# A nanobody on the surface of an iron-molybdenum cofactor biosynthesis domain

The surface this nanobody covers is a patchwork of short strands, helix ends and a long loop near the target's C-terminus. The target is a dinitrogenase iron-molybdenum cofactor biosynthesis domain-containing protein from Methanocella.

Target sequence: MKICVPMKSTMVHNHFGKASEFMLLMVEESKVVSRETIKNPGREKGAVLELMPAHGVTHVISGGMGERVKGIMRERNIVVVTGALGSIDNAVERFLKGELKPVEAPCCGENLCGKK

Starting nanobody: QVQLVESGGGVVQAGGSLRLSCAASGSISKTATLAWYRQAPGNVRRLVAAIYAIGNYTNYEDSVRGRFTISRDNAENTVSLQMNSLKPEDTAIYYCNVINYLPGSRGREDSWGQGTQVTVSS

Folding the sequences together gives this model.
Amino acid sequence: MKICVPMKSTMVHNHFGKASEFMLLMVEESKVVSRETIKNPGREKGAVLELMPAHGVTHVISGGMGERVKGIMRERNIVVVTGALGSIDNAVERFLKGELKPVEAPCCGENLCGKK
Amino acid sequence: QVQLVESGGGVVQAGGSLRLSCAASGSISKTATLAWYRQAPGNVRRLVAAIYAIGNYTNYEDSVRGRFTISRDNAENTVSLQMNSLKPEDTAIYYCNVINYLPGSRGREDSWGQGTQVTVSS
């Protein structure tokens, strides 16, 4: 399991796509075994979304995330938690304890379900 | 990868019920995500319901919330979908999905069943 967290310093960023950096946390047996920081590739649209599968991200914990991005994460079977606040370490600990509910990506209504 | 076999599909009148079952061969990780997807004619496959191992949270598509219930039986390696108050718009091929989360850079392994048809007549 690899968790990606958008960073605002040591805190969870409120906007996934606007974070300058992401923390990647490798989790084994419900324990964080390593951490790495990666840069947001910048203003190229969609570049950060390609970064997630490239690094083997399986989970994202963020303060907030746009509906289009949630839909793309759902298509890639990436688990998303939004509404996480406070320090990155505390948010990850709470998630691993089962205290943070994953969000459900919306049905593709006009956006993501693909139809005319 | 885990092999998945769906069962329980069929034809049912509107307002009726069906229970889908998905049997898995091999081990399902205790951290795995289990889900049901469906694909109506001319549409993409989309999530119906998911159950997450961490916290045992469930998520449902809005159109099925309160009518459908996803459940898992770890001892039997099965995931089920109880479908009540069925509507014609629930007509689709239903697919079982298992995501095992793996250590290292691979991250996960996705498994899909062959699909089972559900047809709801008015």

All structures and outcomes here are computed by a model, not measured in an assay. Numbering runs sequentially along each chain and follows no antibody scheme. Each step makes substitutions in the template, the best nanobody so far, and is compared with it.

## CDR2 and the rim of the site

Step 1 combines I54L and N59L. In the binder's CDR2 loop, Ile54 rests against the hydrophobic target residues Met1, Phe95 and Leu96, while Asn59 hydrogen-bonds to the backbone of target Val103 and touches Glu104. The pair is predicted to impair binding severely, and no reliable complex emerges. Leucine branches differently from isoleucine and cannot make asparagine's side-chain hydrogen bonds, so either substitution could be responsible.

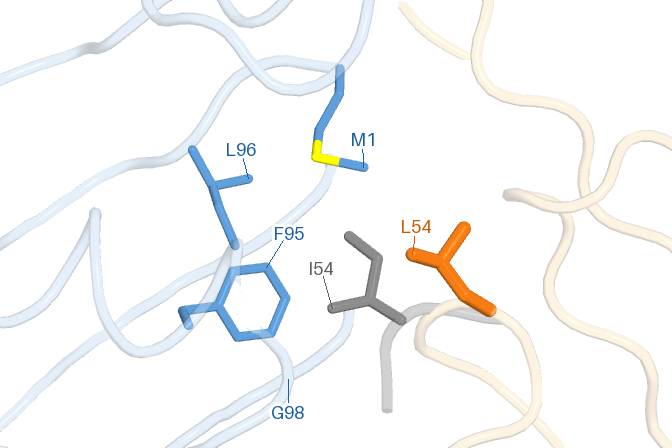
I54L is overlaid on the template's pose, with the old side chain gray, the new one orange, and target Met1, Phe95 and Leu96 blue. The close-ups each come from a single predicted structure, whose polar contacts are dashed; the text goes by what most predictions agree on, which may be fewer bonds.

Step 2 tries I54P alone, at the same hydrophobic patch. This variant is expected to be a weaker binder, and its placement is uncertain. Proline restricts the backbone and probably cannot reach as isoleucine does.

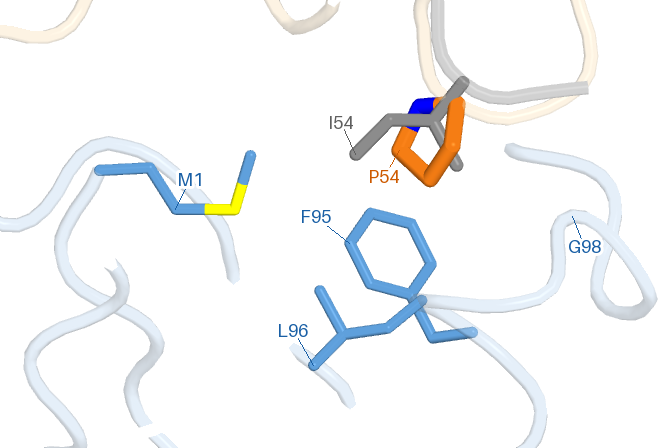
I54P is shown beside target Met1, Phe95 and Leu96.

Step 3, I54V, removes one carbon from the side chain facing target Met1, Phe95 and Leu96. The substitution is predicted to impair binding greatly. There is no dependable structure to inspect, but the result suggests that hydrophobicity without enough reach is insufficient.

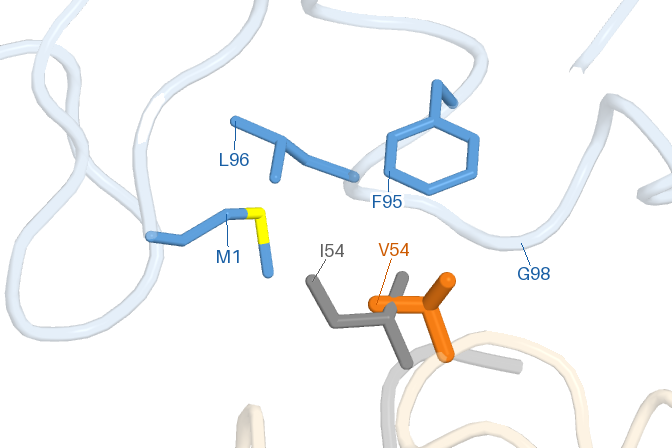
I54V faces target Met1, Phe95 and Leu96.

Step 4 makes G55N and G104L. Binder Gly55 only grazes target Gly98, and Gly104, in CDR3, grazes target Met26 and Glu28. A weaker binder is expected, with no clear docking arrangement. Either glycine may permit a turn or a close approach that a side chain would obstruct.

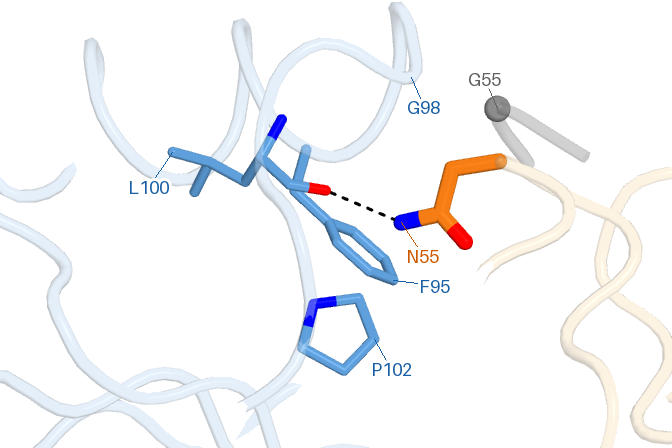
G55N appears with target Phe95, Gly98, Leu100 and Pro102.

Step 5 brings together N59F, I99D and R108Y. Binder Asn59 bonds to the target's Val103 backbone. In CDR3, Ile99 and Arg108 lean on target Asn77, and the arginine also hydrogen-bonds to the backbone of Arg76 and Asn77. Together the substitutions are predicted to impair binding. The new contacts are unresolved, though lost hydrogen bonds or a poorly accommodated negative charge are plausible causes.

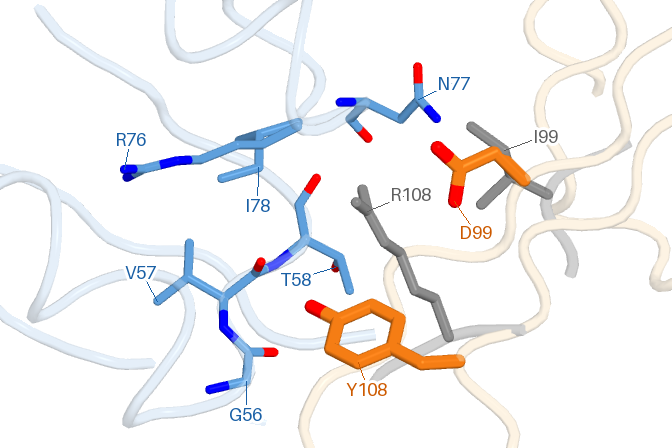
R108Y and I99D are overlaid on the template's pose near target Arg76, Asn77 and Ile78.

Step 6 is Y57L. Binder Tyr57 lies along target Gly98, Leu100, Lys101 and Pro102, and hydrogen-bonds to the Gly98 backbone. The result is expected to be a much weaker binder and cannot be placed reliably. A broad, flat ring probably covers this loop better than a branched side chain can.

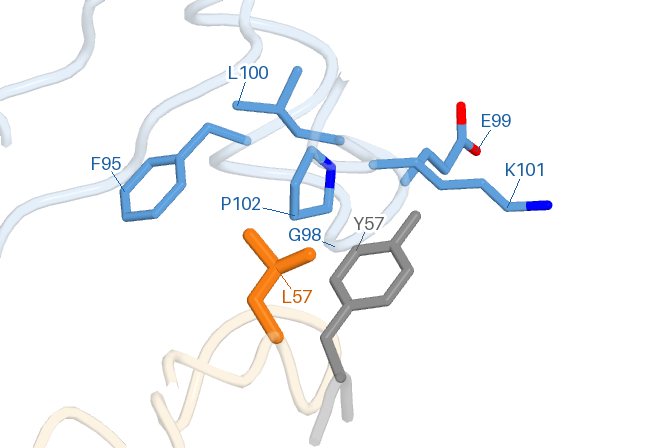
Y57L is shown along target Gly98 to Pro102.

Step 7, I54T, returns to the isoleucine against target Met1, Phe95 and Leu96. It is predicted to impair binding sharply, leaving the pose in doubt. Threonine is shorter and polar. Since leucine, proline and valine variants also fall short, the patch seems to favor isoleucine's particular shape.

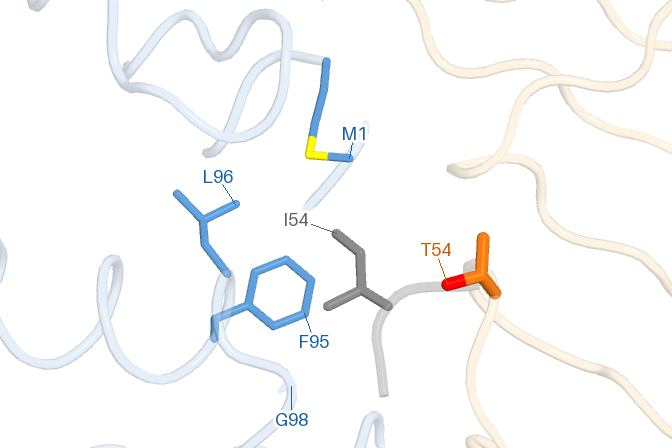
I54T is overlaid on the template's pose beside target Met1, Phe95 and Leu96.

## The tyrosines of CDR2 and CDR3

Step 8 pairs Y101I with D110T. Binder Tyr101 contacts target Met1, Thr58 and His59, whereas Asp110 only brushes target Asn77. A much weaker binder is expected, without a trustworthy pose. Losing the ring is the likelier cause given its broader contact, but neither substitution is tested alone.

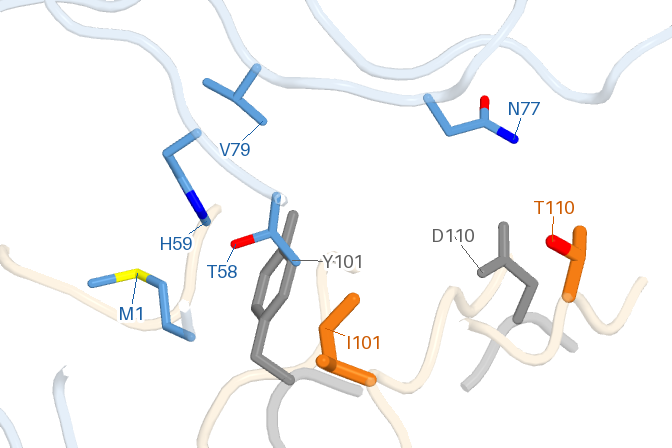
Y101I and D110T appear with target Met1, Thr58, His59 and Asn77.

Step 9 makes Y57F and T58W. Binder Tyr57 covers the target loop from Gly98 to Pro102, and its neighbor Thr58 lightly touches target Lys101. This combination is predicted to impair binding heavily. With no settled complex, the effect of removing the hydroxyl cannot be separated from possible crowding by tryptophan.

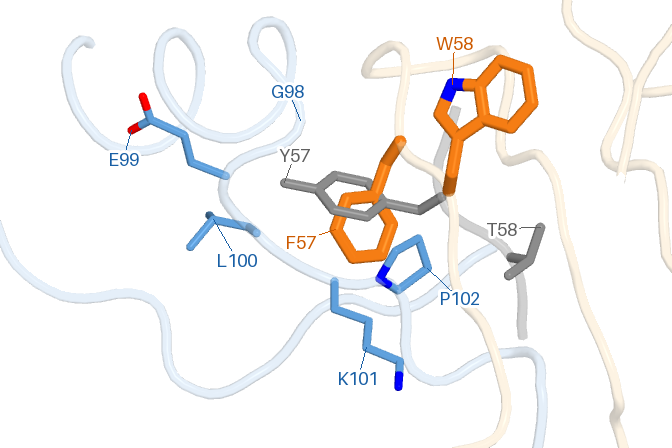
Y57F and T58W are shown beside target Gly98 to Pro102.

Step 10 combines Y52V and S105N. Binder Tyr52 sits against target Val79 and Pro102, while Ser105 has no consistent partner. The variant is expected to be a weaker binder, and its contacts are uncertain. Valine may be too small to span those nonpolar residues, although S105N could also contribute.

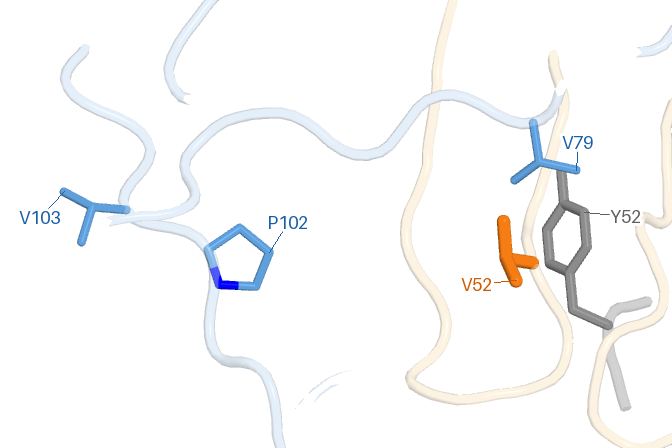
Y52V is drawn with target Val79, Pro102 and Val103.

Step 11, still on the starting design, pairs Y57F with R108K. Both old side chains hydrogen-bond to target backbone, Tyr57 at Gly98 and Arg108 at Arg76 and Asn77. The pair is predicted to improve binding greatly, and this design becomes the template.

Phe57 gives up the hydrogen bond but keeps the ring contacts and adds target Glu99. Lys108 retains the arginine's backbone bonds, and the backbone of binder Thr58 gains a hydrogen bond to target Lys101. CDR2 may now sit more snugly, although the credit belongs to the pair. The hydroxyl is evidently dispensable here, which points toward tryptophan as the problem in step 9.

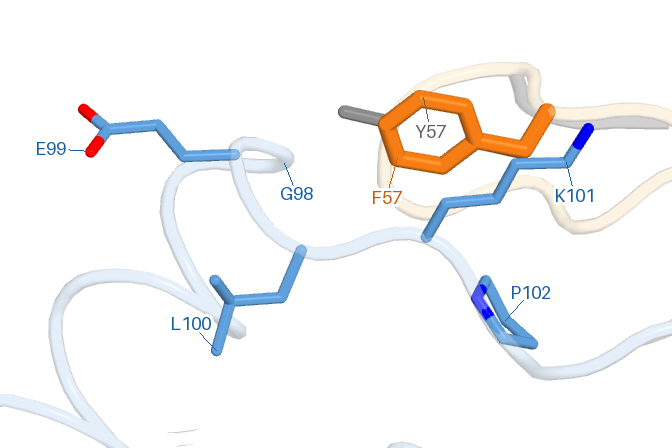
Y57F lies beside target Gly98, Glu99, Leu100, Lys101 and Pro102.

## Along the target's C-terminal loop

Step 12 introduces T33V, N59Y and D110E. In the template, binder Thr33 skims target Val79, and Asp110 hydrogen-bonds to target Asn77. Binder Asn59 bonds to the target backbone at Pro102 and Val103 and touches Glu104. A stronger binder is expected, and all three substitutions carry forward.

Tyr59 keeps the Pro102 bond and lies against target Lys101, Glu104 and Ala105. Binder Val33, Leu47 and Ala50 now meet target Pro106, while Glu110 makes only glancing contacts. Binder Tyr101 gains a bond to the target's Asn77 backbone. In exchange, Ile54 loses target Leu96, Phe57 loses target Glu99, and Thr58 loses its bond to target Lys101. The added nonpolar contact may outweigh these losses.

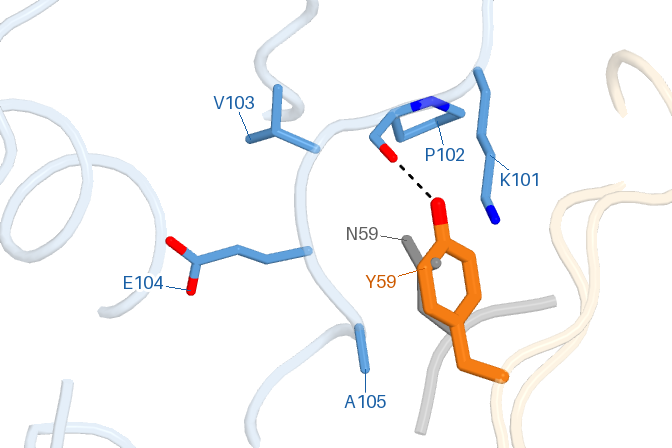
N59Y is shown along target Lys101 to Ala105.

Step 13 is E110P, at a binder residue that just reaches target Asn77, Cys108 and Gly109. It is predicted to impair binding severely, and no reliable pose results. Such faint contacts do not explain the effect, but proline may distort the base of CDR3.

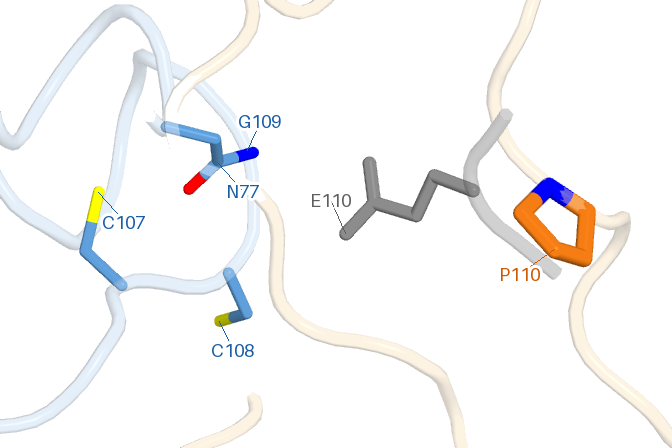
E110P is overlaid on the template's pose near target Asn77, Cys108 and Gly109.

Step 14 makes Y52A and Y59I. Binder Tyr52 now contacts target Val79, Pro102 and Pro106 and bonds to the Glu104 backbone, while Tyr59 covers target Lys101, Glu104 and Ala105. The variant is expected to be a far weaker binder. Its placement is unresolved, but removing both rings probably leaves much of the target loop unsupported.

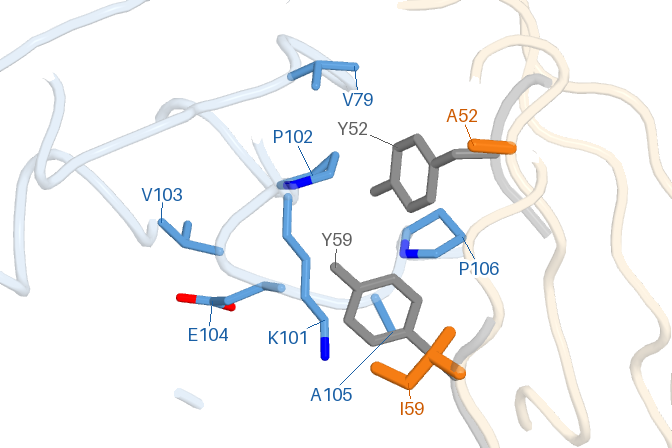
Y59I and Y52A are overlaid on the template's pose with target Val79 and Lys101 to Pro106.

Step 15, Y59N, restores the original residue where the tyrosine touches target Lys101, Glu104 and Ala105 and bonds to Pro102. The reversal is predicted to improve binding and gives the new template.

The pose shifts, and Asn59 hydrogen-bonds to target Lys101 and the backbone of Pro102 and Val103. Binder Phe57 regains target Glu99, Thr58 regains its bond to Lys101, and framework Arg65 forms a salt bridge with target Glu104. Binder Val33 and Tyr37 release target Pro106 and Cys108, respectively. A small amide seems to suit this exposed backbone better than a ring. The gain in step 12 therefore probably owes more to T33V, D110E or both than to N59Y, a reminder that a favorable group can hide an unfavorable member.

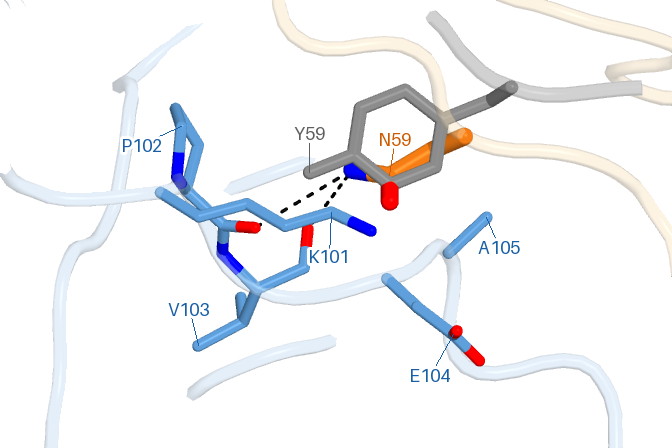
Y59N appears with target Lys101, Pro102, Val103 and Glu104.

## The contact at target Val79 and Pro102

Step 16 combines Y52I and G104R. Binder Tyr52 rests on target Val79 and Pro102, and Gly104 pairs backbone to backbone with target Met1 and Val27. These substitutions are predicted to impair binding greatly. The nanobody docks differently, with Ile52 on target Ser9 and Met11 and Arg104 lacking a stable partner. Either substitution may remove an anchor for the template's pose.

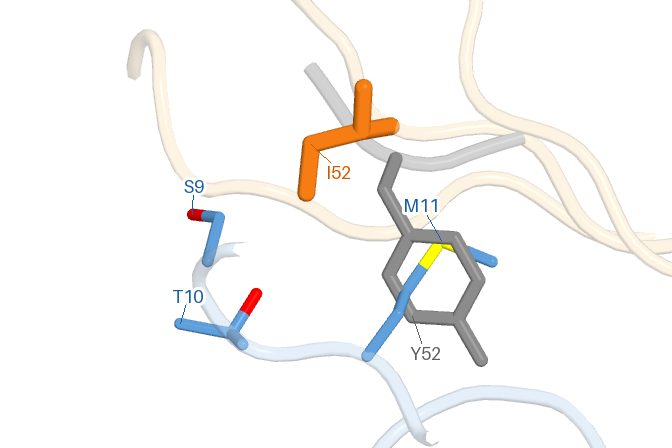
Y52I is shown near target Ser9 and Met11, with the old binder laid onto the new pose.

Step 17, Y52E, changes only the ring on target Val79 and Pro102. A weaker binder is expected, so the template stays. The pose again differs, and Glu52 forms a salt bridge with target Lys8. A carboxylate probably suits the original nonpolar patch poorly, and the new ion pair does not appear to compensate.

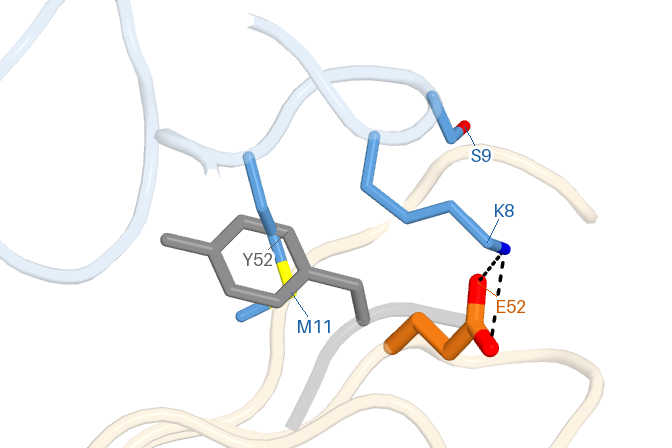
Y52E is shown near target Lys8, Ser9 and Met11, with the old binder laid onto the new pose.

## The whole interface

The best design comes from step 15 and carries T33V, Y57F, R108K and D110E. Its interface is modelled with confidence, and it is expected to be a much stronger binder than the starting nanobody.

Final nanobody: QVQLVESGGGVVQAGGSLRLSCAASGSISKTAVLAWYRQAPGNVRRLVAAIYAIGNFTNYEDSVRGRFTISRDNAENTVSLQMNSLKPEDTAIYYCNVINYLPGSRGKEESWGQGTQVTVSS

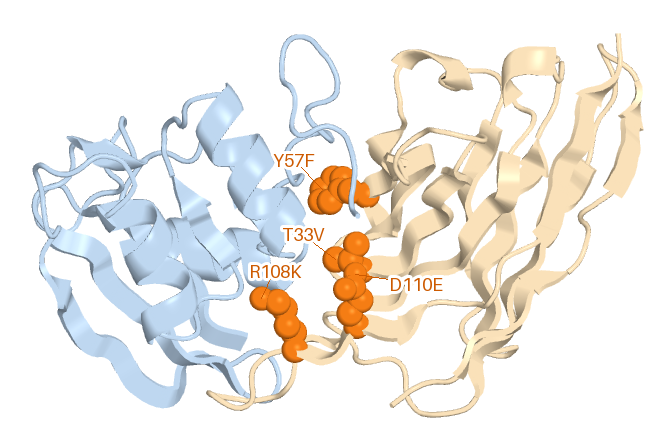
The final complex shows the target in pale blue, the binder in pale orange, and side chains that differ from the start as orange spheres.

The predictions favor a CDR2 with Ile54 against target Met1 and Phe95, Tyr52 over target Val79 and Pro102, and an aromatic ring at binder position 57 along target Gly98 to Pro102. Beside these, the small polar Thr58 and Asn59 hydrogen-bond to the target loop. In CDR3, the favored arrangement has Tyr101 on target Thr58, His59 and Val79, the Leu102 and Gly104 backbones paired with target Met1, and Lys108 donating a hydrogen bond to the target's Arg76 backbone. Phe57 with Lys108, and Val33 with Glu110, are supported only in combination.

The predictions disfavor reshaping binder Ile54, placing a negative charge at 52, removing the ring at 57 and putting proline at 110. Less certainly, because they come with other substitutions, they also disfavor bulk at 58, loss of Tyr101 and side chains in place of Gly55 or Gly104.